The target was malonyl CoA-acyl carrier protein transacylase from Halanaerobiales.

Target sequence: MKRKTAFLFSGQGSQYVGMGLELINNYPPGLQIMEQAEEYLALPLKKMCFEGPAEKLNITKNTQPAIFTISYIIYNFLMENALKPSAVAGHSLGEYSALASAKSFSFEDGLRLVRQRGILMDEAMPVGSGTMAAVIGLNSNLITEICTNIEGVCEVANYNSPQQTVISGEEKAINEAVESLKKLGAKKVVKLDVSGPFHSSLMKPARDEFAKIVNDIEFKEPVYPVIANVTADYIKDAKEIKGLLLEQITGSVYWVDSIKRLIDDGYNTFIEVGPGRVLKGLMRSIDRSVDAFNVESFKDYEKLIKKL

Starting minibinder sequence: MEEIFDRLAEILEEGPTKDDVEEVEDIYDKVEELDEEDLEDEEYPLALDLLYILITQLGRNRTRR

Co-folded model of the target and the binder:
Amino acid sequence: MKRKTAFLFSGQGSQYVGMGLELINNYPPGLQIMEQAEEYLALPLKKMCFEGPAEKLNITKNTQPAIFTISYIIYNFLMENALKPSAVAGHSLGEYSALASAKSFSFEDGLRLVRQRGILMDEAMPVGSGTMAAVIGLNSNLITEICTNIEGVCEVANYNSPQQTVISGEEKAINEAVESLKKLGAKKVVKLDVSGPFHSSLMKPARDEFAKIVNDIEFKEPVYPVIANVTADYIKDAKEIKGLLLEQITGSVYWVDSIKRLIDDGYNTFIEVGPGRVLKGLMRSIDRSVDAFNVESFKDYEKLIKKL
Amino acid sequence: MEEIFDRLAEILEEGPTKDDVEEVEDIYDKVEELDEEDLEDEEYPLALDLLYILITQLGRNRTRR
């Protein structure tokens, strides 16, 4: 098989205590990258990632820089071992890892961005005022229609697979949507345990504060094609990046359409770069005709090169 | 697949906890090893979607009190 490879960078939820440790034990430059990140952020990232406690790692403001750093280490390992992408994309937080891999900003600027993104997203709403729910087994067009008819904020946050749509908004609006969607035949409708209504218009205060940080960054032309979450399309030039990242805070992650665009353009090999394997799983839910892999360890890499 | 889907749904309805991590990962391993007949089951993509939700919930829920 002649391979055309896309890297998919893991998002929030993929983190776990112990992530990245096996790879760093086999890749000394990875430890230097981790220490650079710790010094820049003044955060104990090594301890949180390798020893925990999981409660600290799972605070959004810590999660985002942790996943970003681990994903960057894995990416550098793959590049040093001649495994290159022809395109990149990332799921929500992972879009920052994709842009860093494409050299649109420096590693340290990326750390600053994802640290502030995590802080601002956690602080955007009073605890308990907004939430999210996953809808499994119902068409996303019907879900969108239901949300439009509900009073208050109820919006799609993620189009993750043909059978999985995540909605976000005000607690009361989401509770009403959950009841309606169950009656319409969704296989499961699950309220998520999240700190806020991410990827909804309710995140506007976070977006506005984040703009101040983004305005300080010089974005460079990506060295790979990068698909943006909010457009499900390739970024045309560096001037768009600021606007796309700001729109992503309040807008939907069009994951299904992003993946389908890559498949339609001839990408047949998808490698999740980051902790865990949840994007590999989404690839299997979206289209089983392409090859999907994940790599987070030296062992994963050894298995992967035998299949490539 | 019906048994896998039902078990994942049960864990999700009960509210997944860190005590469920090993079981969810074991189920994920089983789902990744399914043969071609099982892959054509219409519940296969639904099980993957439940696994996505369960795993990302287990990873996120560590600061709620």

All structures and effects on binding were computed rather than measured.

The substitution D49Y replaced binder Asp49, which lay in helix 3 against target Ile136 and hydrogen-bonded to Ser161, Gln164 and Ser285. It was predicted to be severely damaging. No reliable pose emerged, probably because this polar site could not accommodate a bulky ring in place of a small hydrogen-bond acceptor.

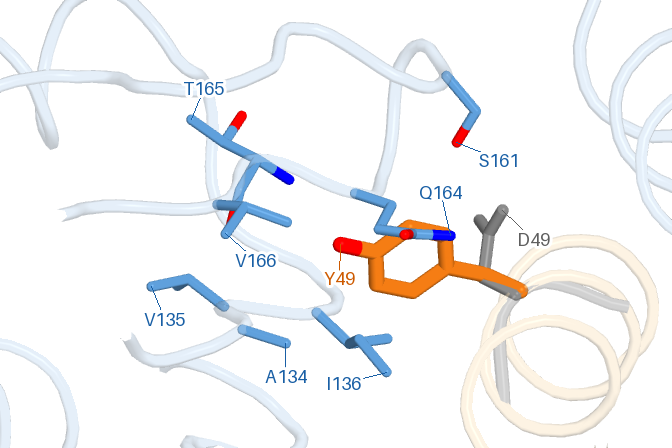
D49Y overlaid on the earlier pose, with the old side chain gray, the new one orange, and nearby target residues, including Ile136, Ser161 and Gln164, blue. These views use one predicted model apiece and draw its polar contacts as dashes; the text counts only contacts that most of the models share.

In the binder's C-terminal loop, N61L altered Asn61, which only grazed target Asn58. The variant was expected to reduce affinity sharply. Leu61 made no stable contact, and the binder shifted, losing hydrogen bonds to target Gly281 and Ser285. Asparagine may have supported a loop conformation that leucine disfavored.

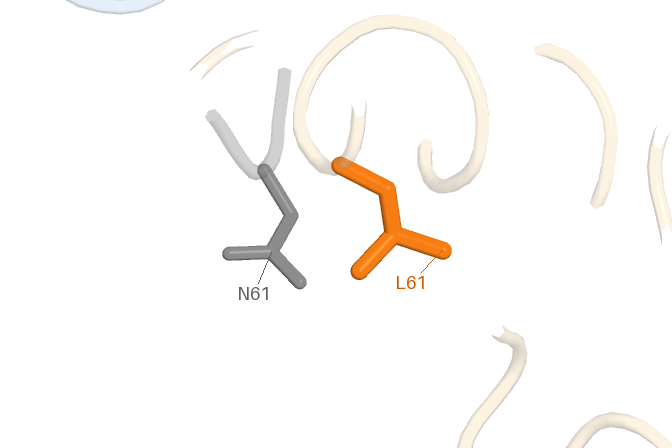
N61L, with the old binder overlaid on the new pose and no target residue close enough to draw.

R60A shortened the neighboring binder residue, Arg60, which loosely contacted target residues including Gln15, Asn58 and Asp193. Predicted to be advantageous, this variant became the best design so far. Ala60 nestled against target Ala54 and Leu57, and its backbone hydrogen-bonded to Gln15 and Asn58. Binder Arg62 also gained hydrogen bonds to the target backbone from Gly13 to Gln15. The small side chain probably let the loop settle closer.

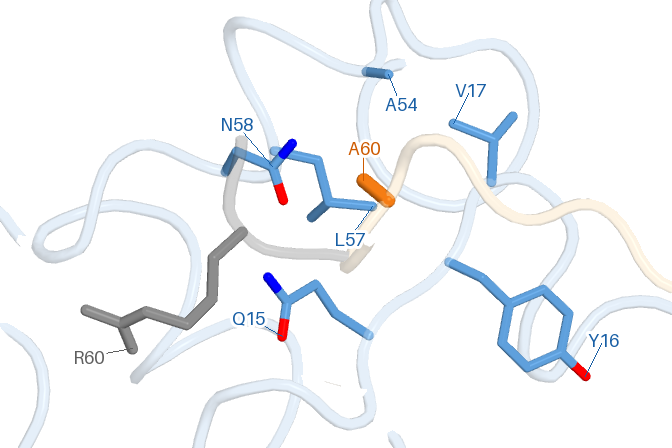
R60A near target Gln15, Ala54, Leu57 and Asn58, with the old binder overlaid on the new pose.

On the R60A background, A9S added a hydroxyl to binder Ala9, which rested against target Lys188 from helix 1. The substitution was predicted to be tolerated, without benefit, and was not retained. Ser9 only brushed the lysine, suggesting that this contact contributed little.

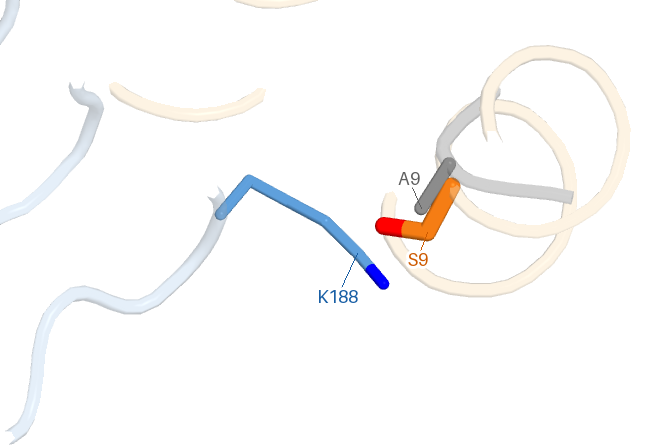
A9S beside target Lys188.

Q57E placed a charge in helix 3, where binder Gln57 touched target Leu192 and hydrogen-bonded to the Asp193 backbone. Affinity was expected to remain about the same, and glutamine was kept. Glu57 preserved both interactions, probably because its size and shape were similar.

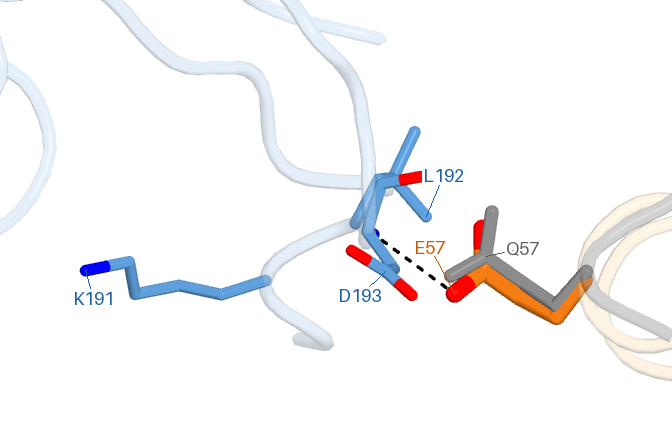
Q57E beside target Lys191, Leu192 and Asp193.

Q57R exchanged the same glutamine for a longer, positive side chain. This variant was expected to reduce affinity. Arg57 lost both interactions and merely skimmed target Val190, Lys191 and Asp193. The site apparently accepted glutamine's shape, neutral or acidic, more readily than arginine's length or charge.

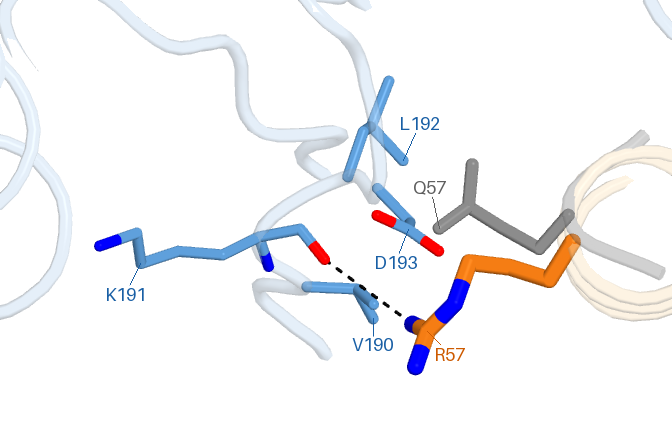
Q57R beside target Val190, Lys191, Leu192 and Asp193.

Y28E/I53E changed binder Tyr28 in helix 2, which lay along target Arg277 and hydrogen-bonded to its backbone, and binder Ile53 in helix 3, which contacted target Ala134, Ile136 and Gln164. The pair was predicted to be highly damaging. Glu28 formed a salt bridge with Arg277, but binder Glu25 and Asp29 lost theirs, while Glu53 touched target Val190 instead of the earlier partners. Crowding acids together or placing a charge on a largely nonpolar patch could each have been responsible.

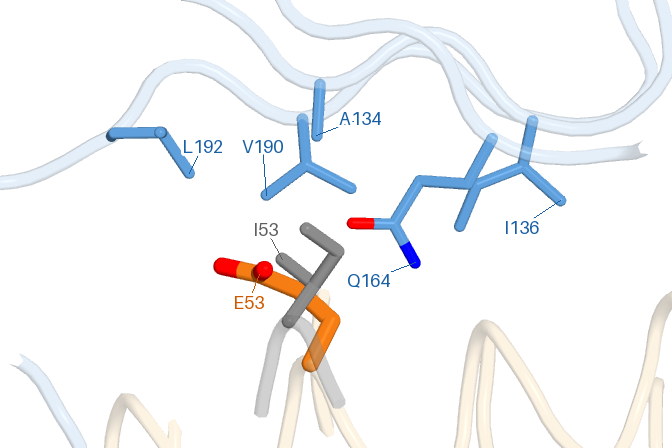
I53E among target Ala134, Ile136, Gln164, Val190 and Leu192.

I53F alone put an aromatic ring on that patch in place of binder Ile53. A large reduction in affinity was expected. Phe53 still touched target Ala134 but traded Ile136 and Gln164 for Val190 and Leu192, and binder Pro45 lost contact with target Ser285. Hydrophobicity seemed insufficient without isoleucine's compact shape.

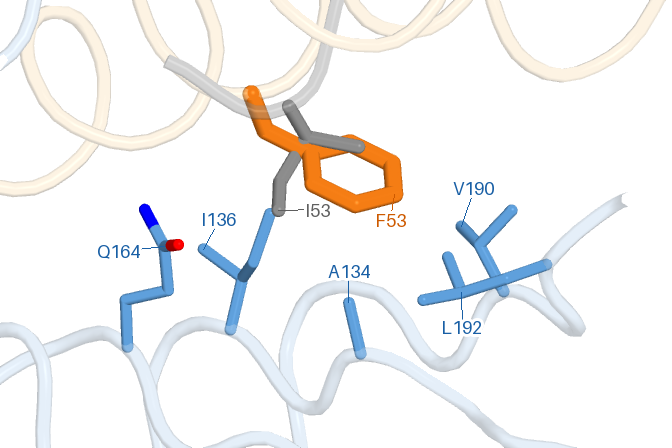
I53F among target Ala134, Ile136, Gln164, Val190 and Leu192.

T56L/R62Q replaced binder Thr56, which met target Gly13 from helix 3, and the binder's loop residue Arg62, which leaned on target Tyr16 and hydrogen-bonded to the adjacent backbone. The variant was predicted to be damaging. Leu56 made only glancing contacts, Gln62 had no lasting partner, and binder Ala60 lost its hydrogen bond to target Gln15. The loop had probably loosened, although neither substitution was tested alone.

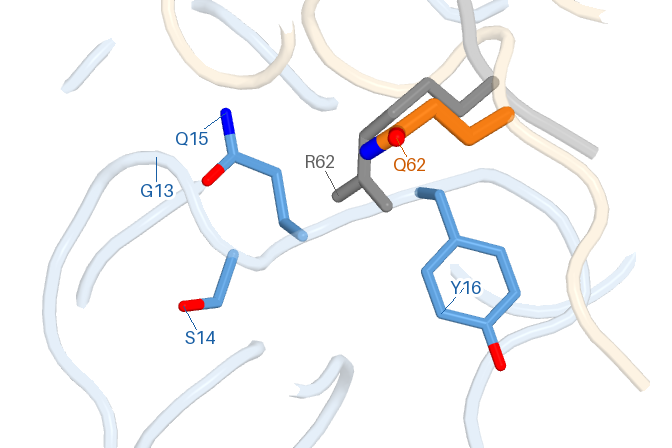
R62Q beside target Gly13, Ser14, Gln15 and Tyr16.

E32W/L50R altered binder Glu32 in helix 2, which formed salt bridges with target Arg277 and Lys280, and binder Leu50 in helix 3, which contacted target Lys188. Together they were expected to reduce affinity greatly. Trp32 lay against target Lys280 and Arg284, while Arg50 scarcely reached Ile136 and Lys187. The lost salt bridges, the new positive charge near target lysines, or both may have accounted for this.

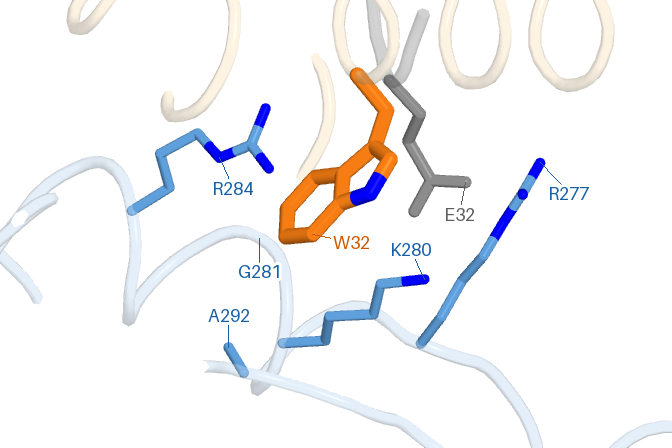
E32W near target Arg277, Lys280, Gly281 and Arg284.

N61I introduced a branched side chain at binder Asn61, then in light contact with target Ala54 and Asn58. It was predicted to be strongly damaging. Ile61 grazed Ala54, while binder Leu48, Ile55 and Gln57 lost packing contacts. As with leucine, local contacts did not explain the result, and an effect on loop conformation was plausible.

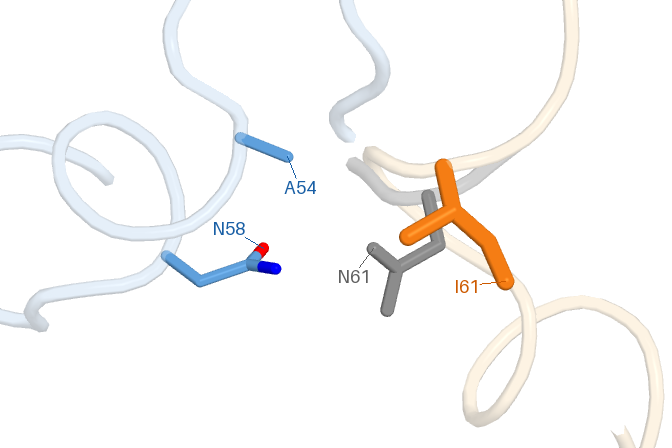
N61I beside target Ala54 and Asn58.

Early in helix 3, Y44L replaced binder Tyr44, which sat against target Arg284 and Arg288. The substitution was expected to enhance affinity and joined R60A in the best design so far. Leu44 kept both contacts, binder Glu36 gained a salt bridge to target Arg284, and binder Phe5 and Thr56 reached target Lys187 and Val278, respectively. The smaller side chain may have allowed the helices to seat better.

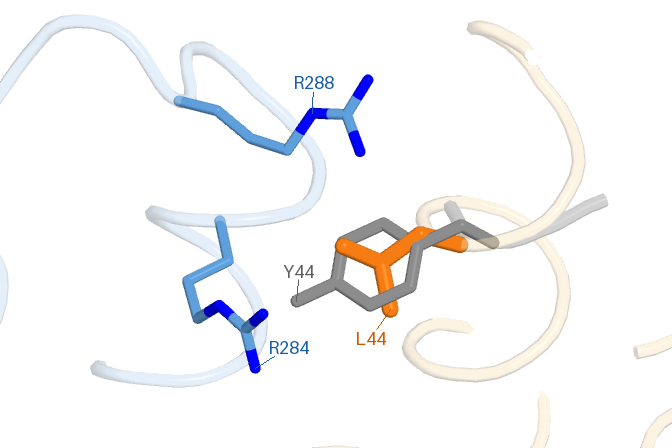
Y44L beside target Arg284 and Arg288.

On that background, E43Y/L48Y changed two residues of binder helix 3: Glu43, which had no consistent target partner, and Leu48, which touched target Arg284 and Ser285. The combination was predicted to be advantageous and was carried forward. Tyr48 rested on target Gly281 and Arg284, whereas Tyr43 only brushed target Lys187. Binder Asp35 formed salt bridges with target Arg284 and Arg288 as the Glu36 bridge disappeared. A flat ring may have suited the surface left open by glycine, but the contributions were not separated.

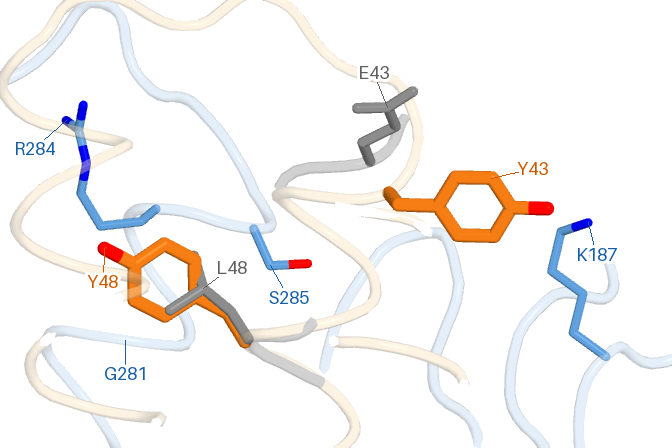
E43Y/L48Y near target Lys187, Gly281, Arg284 and Ser285.

Y52E/G59D placed acids at binder Tyr52, which contacted target Asn160, Val278 and Leu282 from helix 3, and binder Gly59, a loop residue lightly touching target Gly13, Gln15, Tyr16 and Asn58. This variant was expected to reduce affinity markedly and was discarded. Glu52 remained against Val278 and Leu282, Asp59 grazed Asn58, and binder Ala60 lost its hydrogen bond to target Gln15. A charge amid nonpolar residues or the loss of glycine's flexibility could have been the cause.

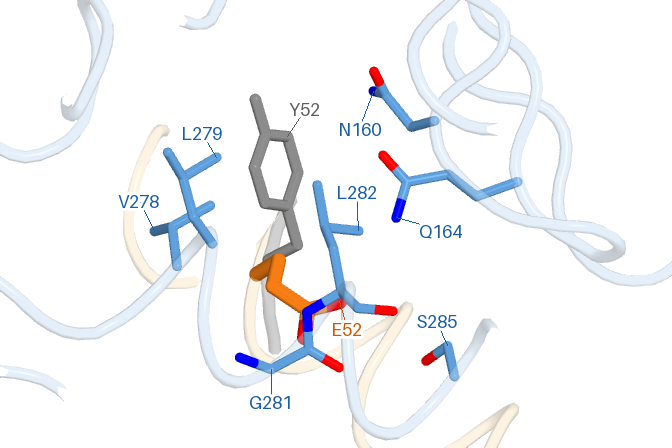
Y52E near target Asn160, Val278, Gly281 and Leu282.

The best design overall carried E43Y/Y44L/L48Y/R60A, a combination expected to enhance affinity greatly over the start.

Final sequence: MEEIFDRLAEILEEGPTKDDVEEVEDIYDKVEELDEEDLEDEYLPLAYDLLYILITQLGANRTRR

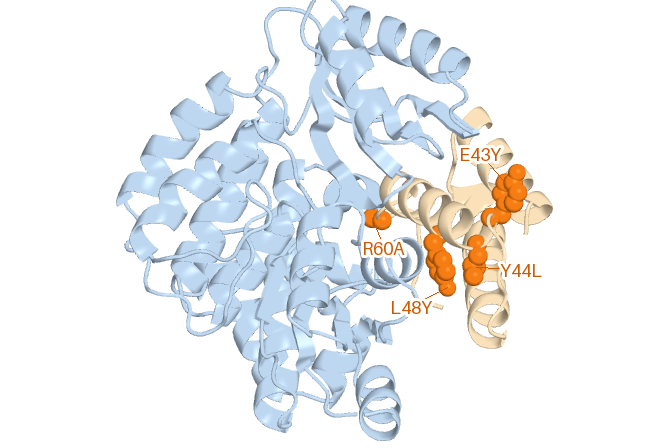
The final complex, with the target pale blue, the binder pale orange and the side chains that differ from the start as orange spheres.

Overall, the predictions favored a binder centered on helix 3, with a small, hydrogen-bonding Asp49, a compact, hydrophobic Ile53 and, less certainly, an aromatic Tyr52. Leucine was preferred to tyrosine at position 44, tyrosines at 43 and 48 were favored as a pair, and position 57 accepted glutamine or glutamate. On helix 2, acidic Glu25, Asp29, Glu32 and Asp35 complemented target Arg277, Lys280, Arg284 and Arg288. The binder's C-terminal loop fared best with a small Ala60 and with Asn61, alongside an Arg62 that reached the target backbone. The predictions disfavored large rings at binder positions 49 and 53, arginine at 57 and branched hydrophobic residues at 61. On the evidence of paired substitutions only, they also argued against removing Glu32 or Arg62 and against placing charges at 50, 52 or 53.